Client: I have two sequences, a target and a starting minibinder of 64 residues. The target is an SRPBCC domain-containing protein from Actinomycetes: MAEDLLSVSTVVEATPAAVWRVLTDGRSAWWPGMLFEPEVGACLTETWEEDGETLRATGTVVGSDALRRLDFVWSEPHWHGTLAVSIRLASVGSGTEVTVIEQGFTSIDAPSTLLAEHVAGWRFHLDRLVQALRNPNRIPD
The starting binder is: MKYPYTIEFGEGDDHIEVRAPKDLSDRRYIKIYFDVVQYLKKNGRKPIPVSLDDGLIIVIFKEN

Modelled complex:
Amino acid sequence: MAEDLLSVSTVVEATPAAVWRVLTDGRSAWWPGMLFEPEVGACLTETWEEDGETLRATGTVVGSDALRRLDFVWSEPHWHGTLAVSIRLASVGSGTEVTVIEQGFTSIDAPSTLLAEHVAGWRFHLDRLVQALRNPNRIPD
Amino acid sequence: MKYPYTIEFGEGDDHIEVRAPKDLSDRRYIKIYFDVVQYLKKNGRKPIPVSLDDGLIIVIFKEN
Repeated sequence: MAEDLLSVSTVVEATPAAVWRVLTDGRSAWWPGMLFEPEVGACLTETWEEDGETLRATGTVVGSDALRRLDFVWSEPHWHGTLAVSIRLASVGSGTEVTVIEQGFTSIDAPSTLLAEHVAGWRFHLDRLVQALRNPNRIPD
Repeated sequence: MKYPYTIEFGEGDDHIEVRAPKDLSDRRYIKIYFDVVQYLKKNGRKPIPVSLDDGLIIVIFKEN
């Protein structure tokens, strides 16, 4: 079965405003390689090293609705197109549900394991976001 | 060059220790995490949350 979309979510005991701050101003505390300003049209880059080579994902912020949603598209050199990401915040009780939706895997003719790898990647990043919210003194300004 | 890591069952067979170099990129740690999750699934184990600290990944699992 070819999957085009993934969805990964978590609930954190923090307000949408606190979550938004960590997603934007505090992102270096949990995802230091991911750089962008939270403004529509802003360039997005993620850099990392692999086997002595610097690799880069690039993209563009396409939606920014403070406290509610951050959308971007991105690509890596090996993809034949872009994937679209939407990070959505919703109040649930005294906390916030953070949901990541990423889609377009079939459109870029992705390797069969890519979607599953991105599920693991988003789980990793969301777990670190939760940890950053538990230790707000560690969020750089 | 690939970033080596090892998978070992901990004392009492109640967790998996993953040893990886320090200061790898998040992308590399994610790839290691993905490999561990696939390994657990292939061996009939449930994946559980993984804690990353100083290049050592510990995956705790419970028997089904």
Where do they meet?

Consultant: At one face of the target with two characters. One side is acidic, with E46, E49, E50, D51 and E76 near the aromatic W48. The other is a helix offering A116, E117, A120, G121, F124, H125, D127 and R128, with W30, W31 and P32 close by. The binder lays its helix here. Its R27 forms salt bridges with target E46 and E76 and packs on W48, while its R28 pairs with E50. Further along, the binder's Y29, I30, Y33 and F34 cover the target helix, and L52, on a strand, rests on F124. The structures and the binding effects here are all computed estimates, and only experiments could confirm them.

Client: I'll take the changes one step at a time, each made on the current lead, meaning the best design so far. The first is R27M, in the binder's helix. How does it do?

Consultant: It scores below the starting design, which stays the lead. R27 holds target E46 and E76 by charge and lies against W48. With M27 the model no longer settles on a trustworthy placement, so no new contacts can be read. The likely reason is that methionine, though long, has no charge to offer two acids.

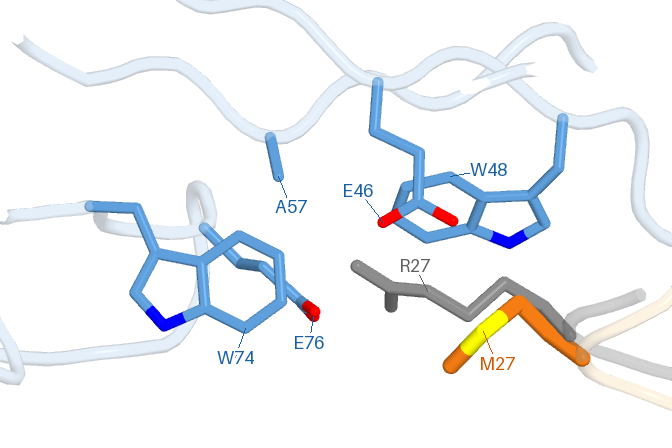
R27M in close-up, with target residues E46, W48 and E76 among those drawn; the old side chain is gray, the new one orange and the target blue. These views use one predicted model apiece and draw its polar contacts as dashes; only those that persist from model to model count as bonds in the text.

Client: Next is a pair, G10Y+R28M. Position 10 is on the binder's first strand, and 28 is in the helix. What happens?

Consultant: Predicted binding is stronger, and the pair becomes the current lead. R28 packs on target E50 and forms a salt bridge with it; M28 keeps the packing but gives up the charge pair. Position 10 has no steady target contact before or after. Elsewhere, the binder's V50 now packs on target F124 and D127, which may help. The two changes come together, so neither can be credited alone.

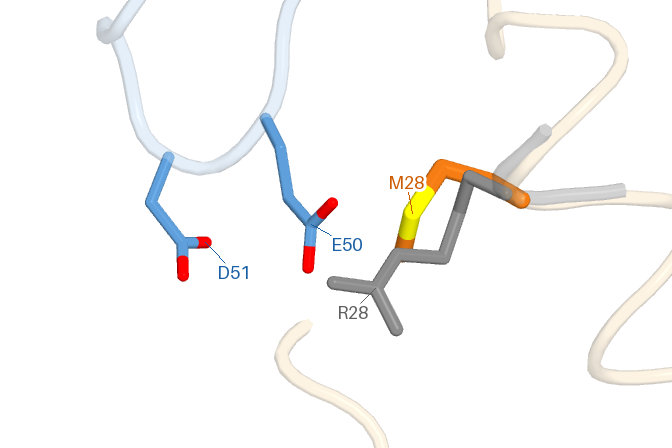
R28M in close-up, with target residues E50 and D51.

Client: Back to position 27, with R27E on the new lead?

Consultant: This change is predicted to weaken binding greatly, so the lead stays. R27 still bridges target E46 and E76 and packs on W48. E27 reverses the charge, and the model finds no dependable pose. Placing an acid beside two acids probably brings repulsion where there was attraction.

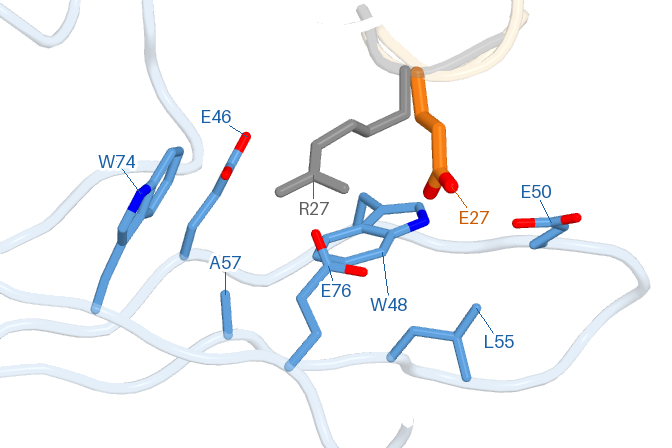
R27E in close-up, with target residues E46, W48 and E76 among those drawn.

Client: Now D54K, in a binder loop. Does it change anything?

Consultant: Hardly: it scores level with the lead and is not carried forward. D54 has no steady target contact, whereas K54 comes near target R128, a like charge. Around it, contacts are traded. The binder's P4 now packs on D51 and S25 hydrogen-bonds to the backbone of E49, but V50 loses its contacts with F124 and D127. Those gains and losses may roughly cancel.

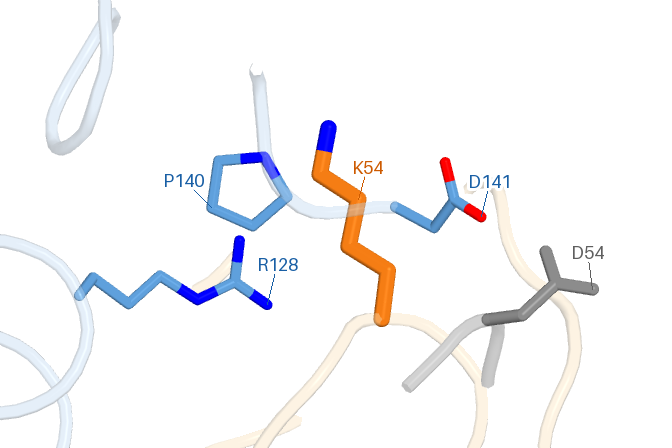
D54K in close-up, with target residues R128, P140 and D141.

Client: Then D26S+K31L, both in the helix?

Consultant: Predicted binding is far weaker, and the lead is unchanged. D26 only grazes the target around W30, W31, P32, F124 and H125, while K31 forms a salt bridge with E50. With both replaced, the model is unsure where the binder sits. Losing the lysine's charge opposite E50 is a plausible cause, but the pair doesn't separate the two effects.

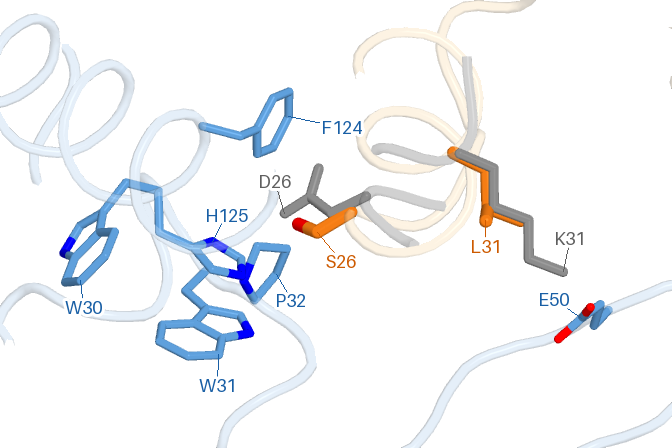
D26S+K31L in close-up, with target residues W31, E50 and F124 among those drawn.

Client: What about I30L, in the middle of the helix?

Consultant: It comes out about even with the current lead, which is kept. Both I30 and L30 pack on target G121, F124 and H125, as might be expected of two greasy side chains of equal size. Some neighbors shift: D26 gains a hydrogen bond to the backbone of G33, and L52 gains one from its own backbone to Q131. Against that, M28 leaves E50, Y29 leaves F124 and Y33 leaves R123.

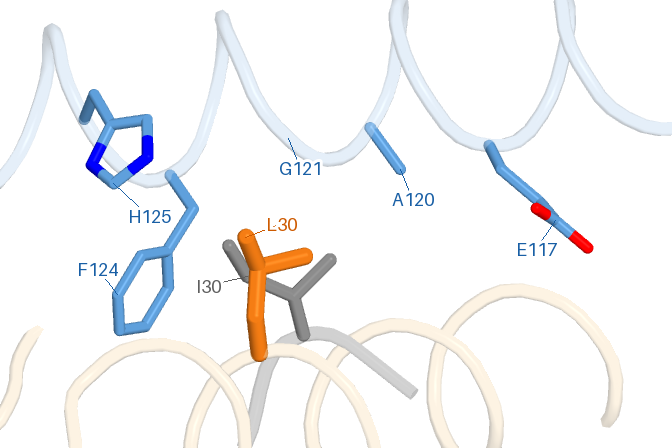
I30L in close-up, with target residues G121, F124 and H125 among those drawn.

Client: And I30S+K31E?

Consultant: The pair scores far below the lead and is dropped. I30 is the greasy contact with G121, F124 and H125, and K31 is the partner of E50. Neither S30 nor E31 is placed with any confidence. A small polar residue against F124 and an acid facing an acid both look unfavorable, though the result can't be divided between them.

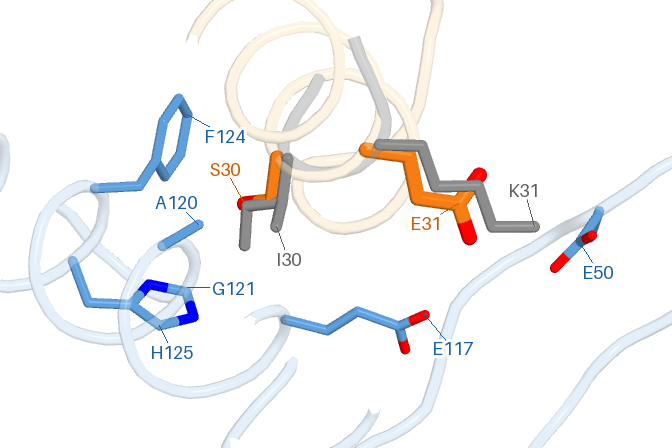
I30S+K31E in close-up, with target residues E50, G121 and F124 among those drawn.

Client: Try I30V+Y33Q, two positions on the same helix.

Consultant: Binding is again predicted to weaken greatly, and the lead holds. I30 covers G121, F124 and H125, and Y33 packs on A120 and R123. The modelled pose becomes unreliable with V30 and Q33. Valine is still greasy but smaller, and glutamine lacks the aromatic ring, so lost packing is a fair guess. Which change matters more is unknown.

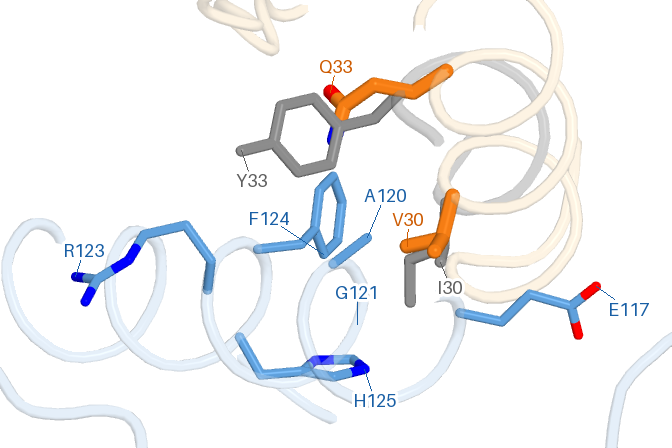
I30V+Y33Q in close-up, with target residues A120, R123 and F124 among those drawn.

Client: Next, K41E, also in the helix. Is it near the target?

Consultant: No, yet it scores above the lead and replaces it. Neither K41 nor E41 has a steady target contact. The one gain at the interface is a hydrogen bond from the binder's S25 to the backbone of target E49. Any benefit must therefore be indirect, and the contacts don't really explain it.

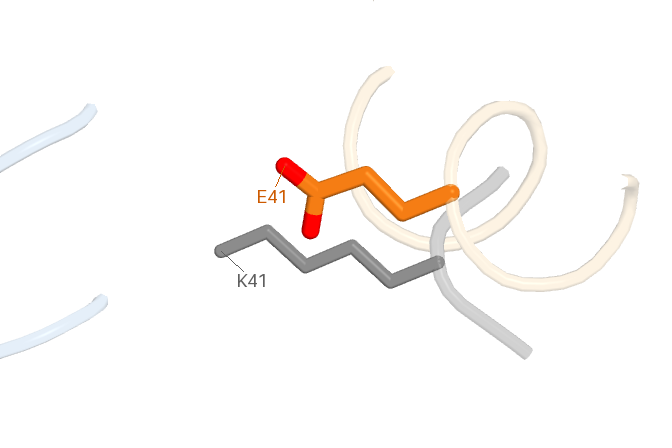
K41E in close-up, with no target residue close enough to be drawn.

Client: On that lead, L52M, in the binder's third strand?

Consultant: The prediction is much weaker binding, so L52 stays. Both L52 and M52 pack on target F124 and R128. What disappears is the hydrogen bond from the backbone of residue 52 to R128. Perhaps methionine's different shape disturbs the strand's fit, but the surviving contacts alone would not suggest so large a drop.

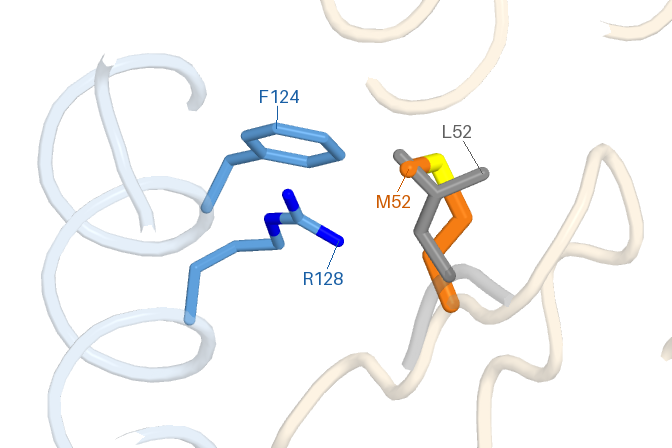
L52M in close-up, with target residues F124 and R128.

Client: R27A, then. What does trimming that side chain do?

Consultant: It is predicted to weaken binding severely, and the lead remains. R27 bridges E46 and E76 and packs on W48; with A27 the model has no firm pose to offer. Alanine is too short and has no charge, so it can probably replace neither the salt bridges nor the packing.

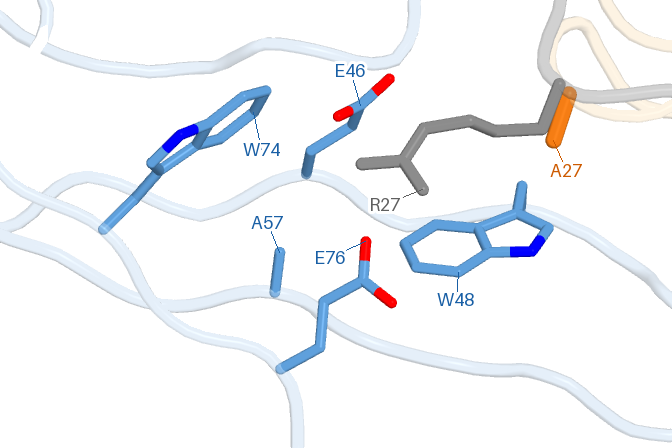
R27A in close-up, with target residues E46, W48 and E76 among those drawn.

Client: P49S, on the third strand?

Consultant: Predicted binding is stronger, and this becomes the current lead. P49 and S49 alike make only marginal contact with target D127. The visible gain lies elsewhere, where the binder's D26 now packs on target W31. That may contribute, but it is thin evidence for the improvement.

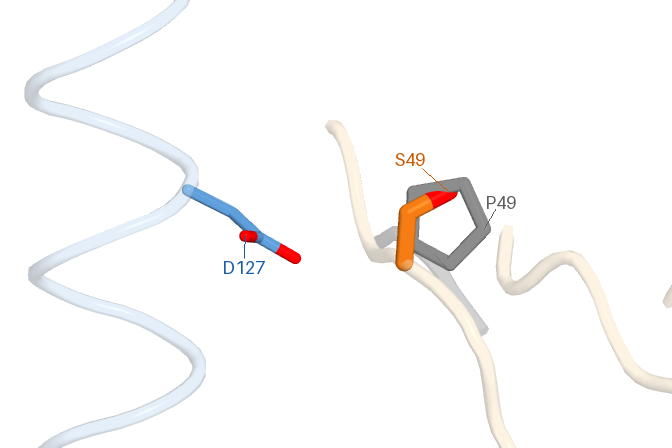
P49S in close-up, with target residue D127.

Client: R27M was tried on the starting design. How does it do on this lead?

Consultant: It scores far below the lead, which is kept. R27 has the same partners as before, E46, E76 and W48, and M27 again leaves the model without a convincing pose. The same inference fits: length and grease don't make up for the missing positive charge.

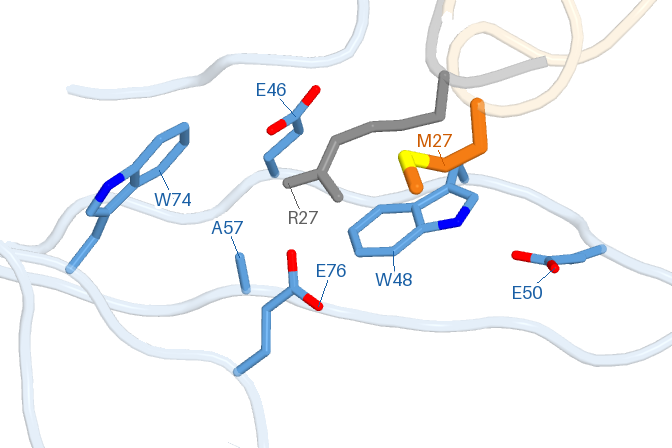
R27M on the newer lead in close-up, with target residues E46, W48 and E76 among those drawn.

Client: I30F puts an aromatic ring in the middle of the helix. Does it suit F124?

Consultant: Apparently not: predicted binding is far weaker, and I30 stays. The isoleucine sits against G121, F124 and H125, while F30 has no reliable placement. The ring is probably too bulky for the space.

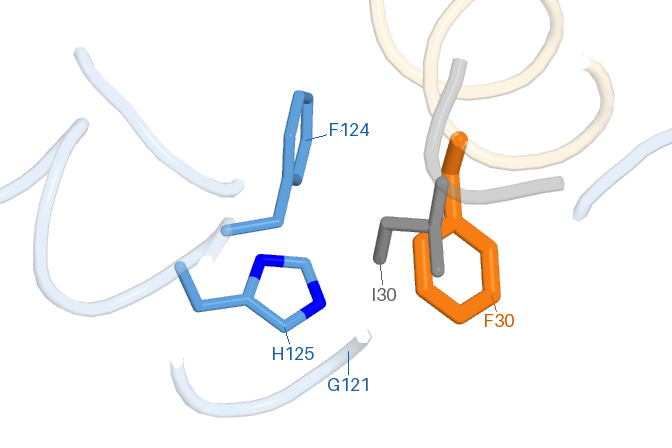
I30F in close-up, with target residues G121, F124 and H125.

Client: And V50L, on the third strand?

Consultant: It falls far below the lead and isn't kept. L50 retains everything V50 does: packing on F124 and D127, and backbone hydrogen bonds to D127 and Q131. The differences are nearby. D26 moves from W31 and P32 to F124, and Y33 loses F124. The extra bulk may push the neighbors out of place, though these shifts don't fully account for the size of the drop.

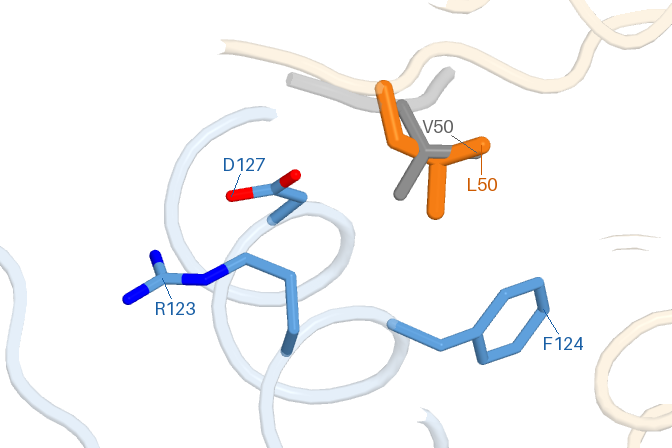
V50L in close-up, with target residues R123, F124 and D127.

Client: S25F, in the loop just before the helix?

Consultant: This scores far below the lead too, so S25 remains. The serine packs on target W48. F25 could in principle meet that tryptophan ring to ring, but the model can't place it with confidence. Its size is the likeliest problem.

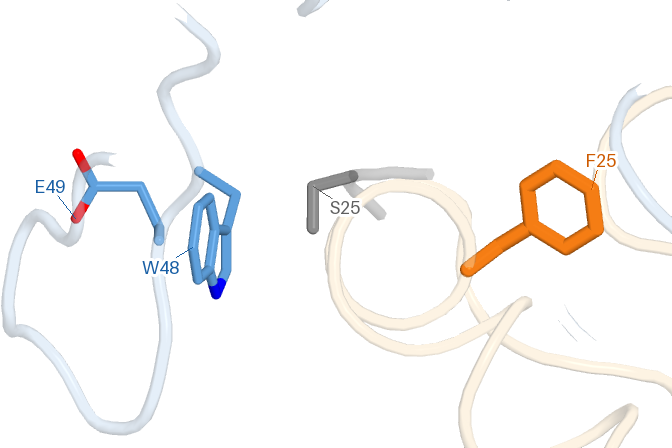
S25F in close-up, with target residues W48 and E49.

Client: Which design stands at the end?

Consultant: The best is the lead carrying G10Y+R28M+K41E+P49S, which scores far above the starting design and has a confidently predicted interface. Its sequence is: MKYPYTIEFYEGDDHIEVRAPKDLSDRMYIKIYFDVVQYLEKNGRKPISVSLDDGLIIVIFKEN

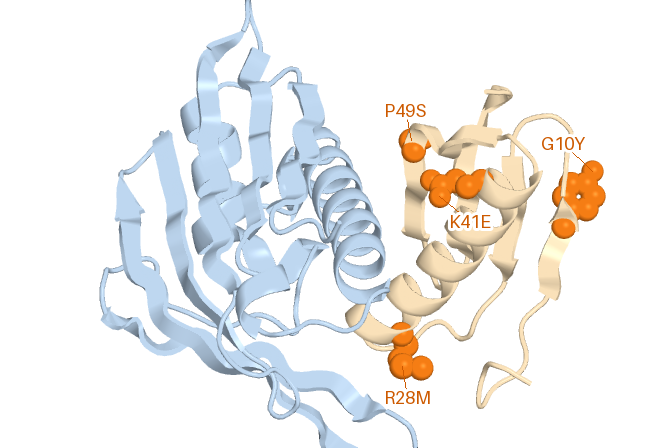
The whole final complex, with the target pale blue, the binder pale orange and the side chains that differ from the start shown as orange spheres.

Client: So what does this target want from a binder?

Consultant: The predictions favor a positive charge facing the acidic patch. At 27, arginine serves E46, E76 and W48, and methionine, alanine and glutamate all fall short. At 31, keep the lysine opposite E50; its replacements fail, but only in pairs. At 28, methionine is acceptable beside E50, though it was tested only with G10Y.

Against F124, position 30 wants a mid-sized greasy side chain. Isoleucine and leucine come out even, phenylalanine fails, and serine and valine fail in company. Keep the tyrosine at 33, with the caution that glutamine was tried only alongside I30V. On the strand, valine at 50 and leucine at 52 are best left alone, since even close relatives do much worse. At 25, beside W48, keep the small serine.

Avoid acids facing the acidic patch and extra bulk where the fit is already close. Changes away from the contacts, such as K41E, can also help, for reasons the contacts don't show.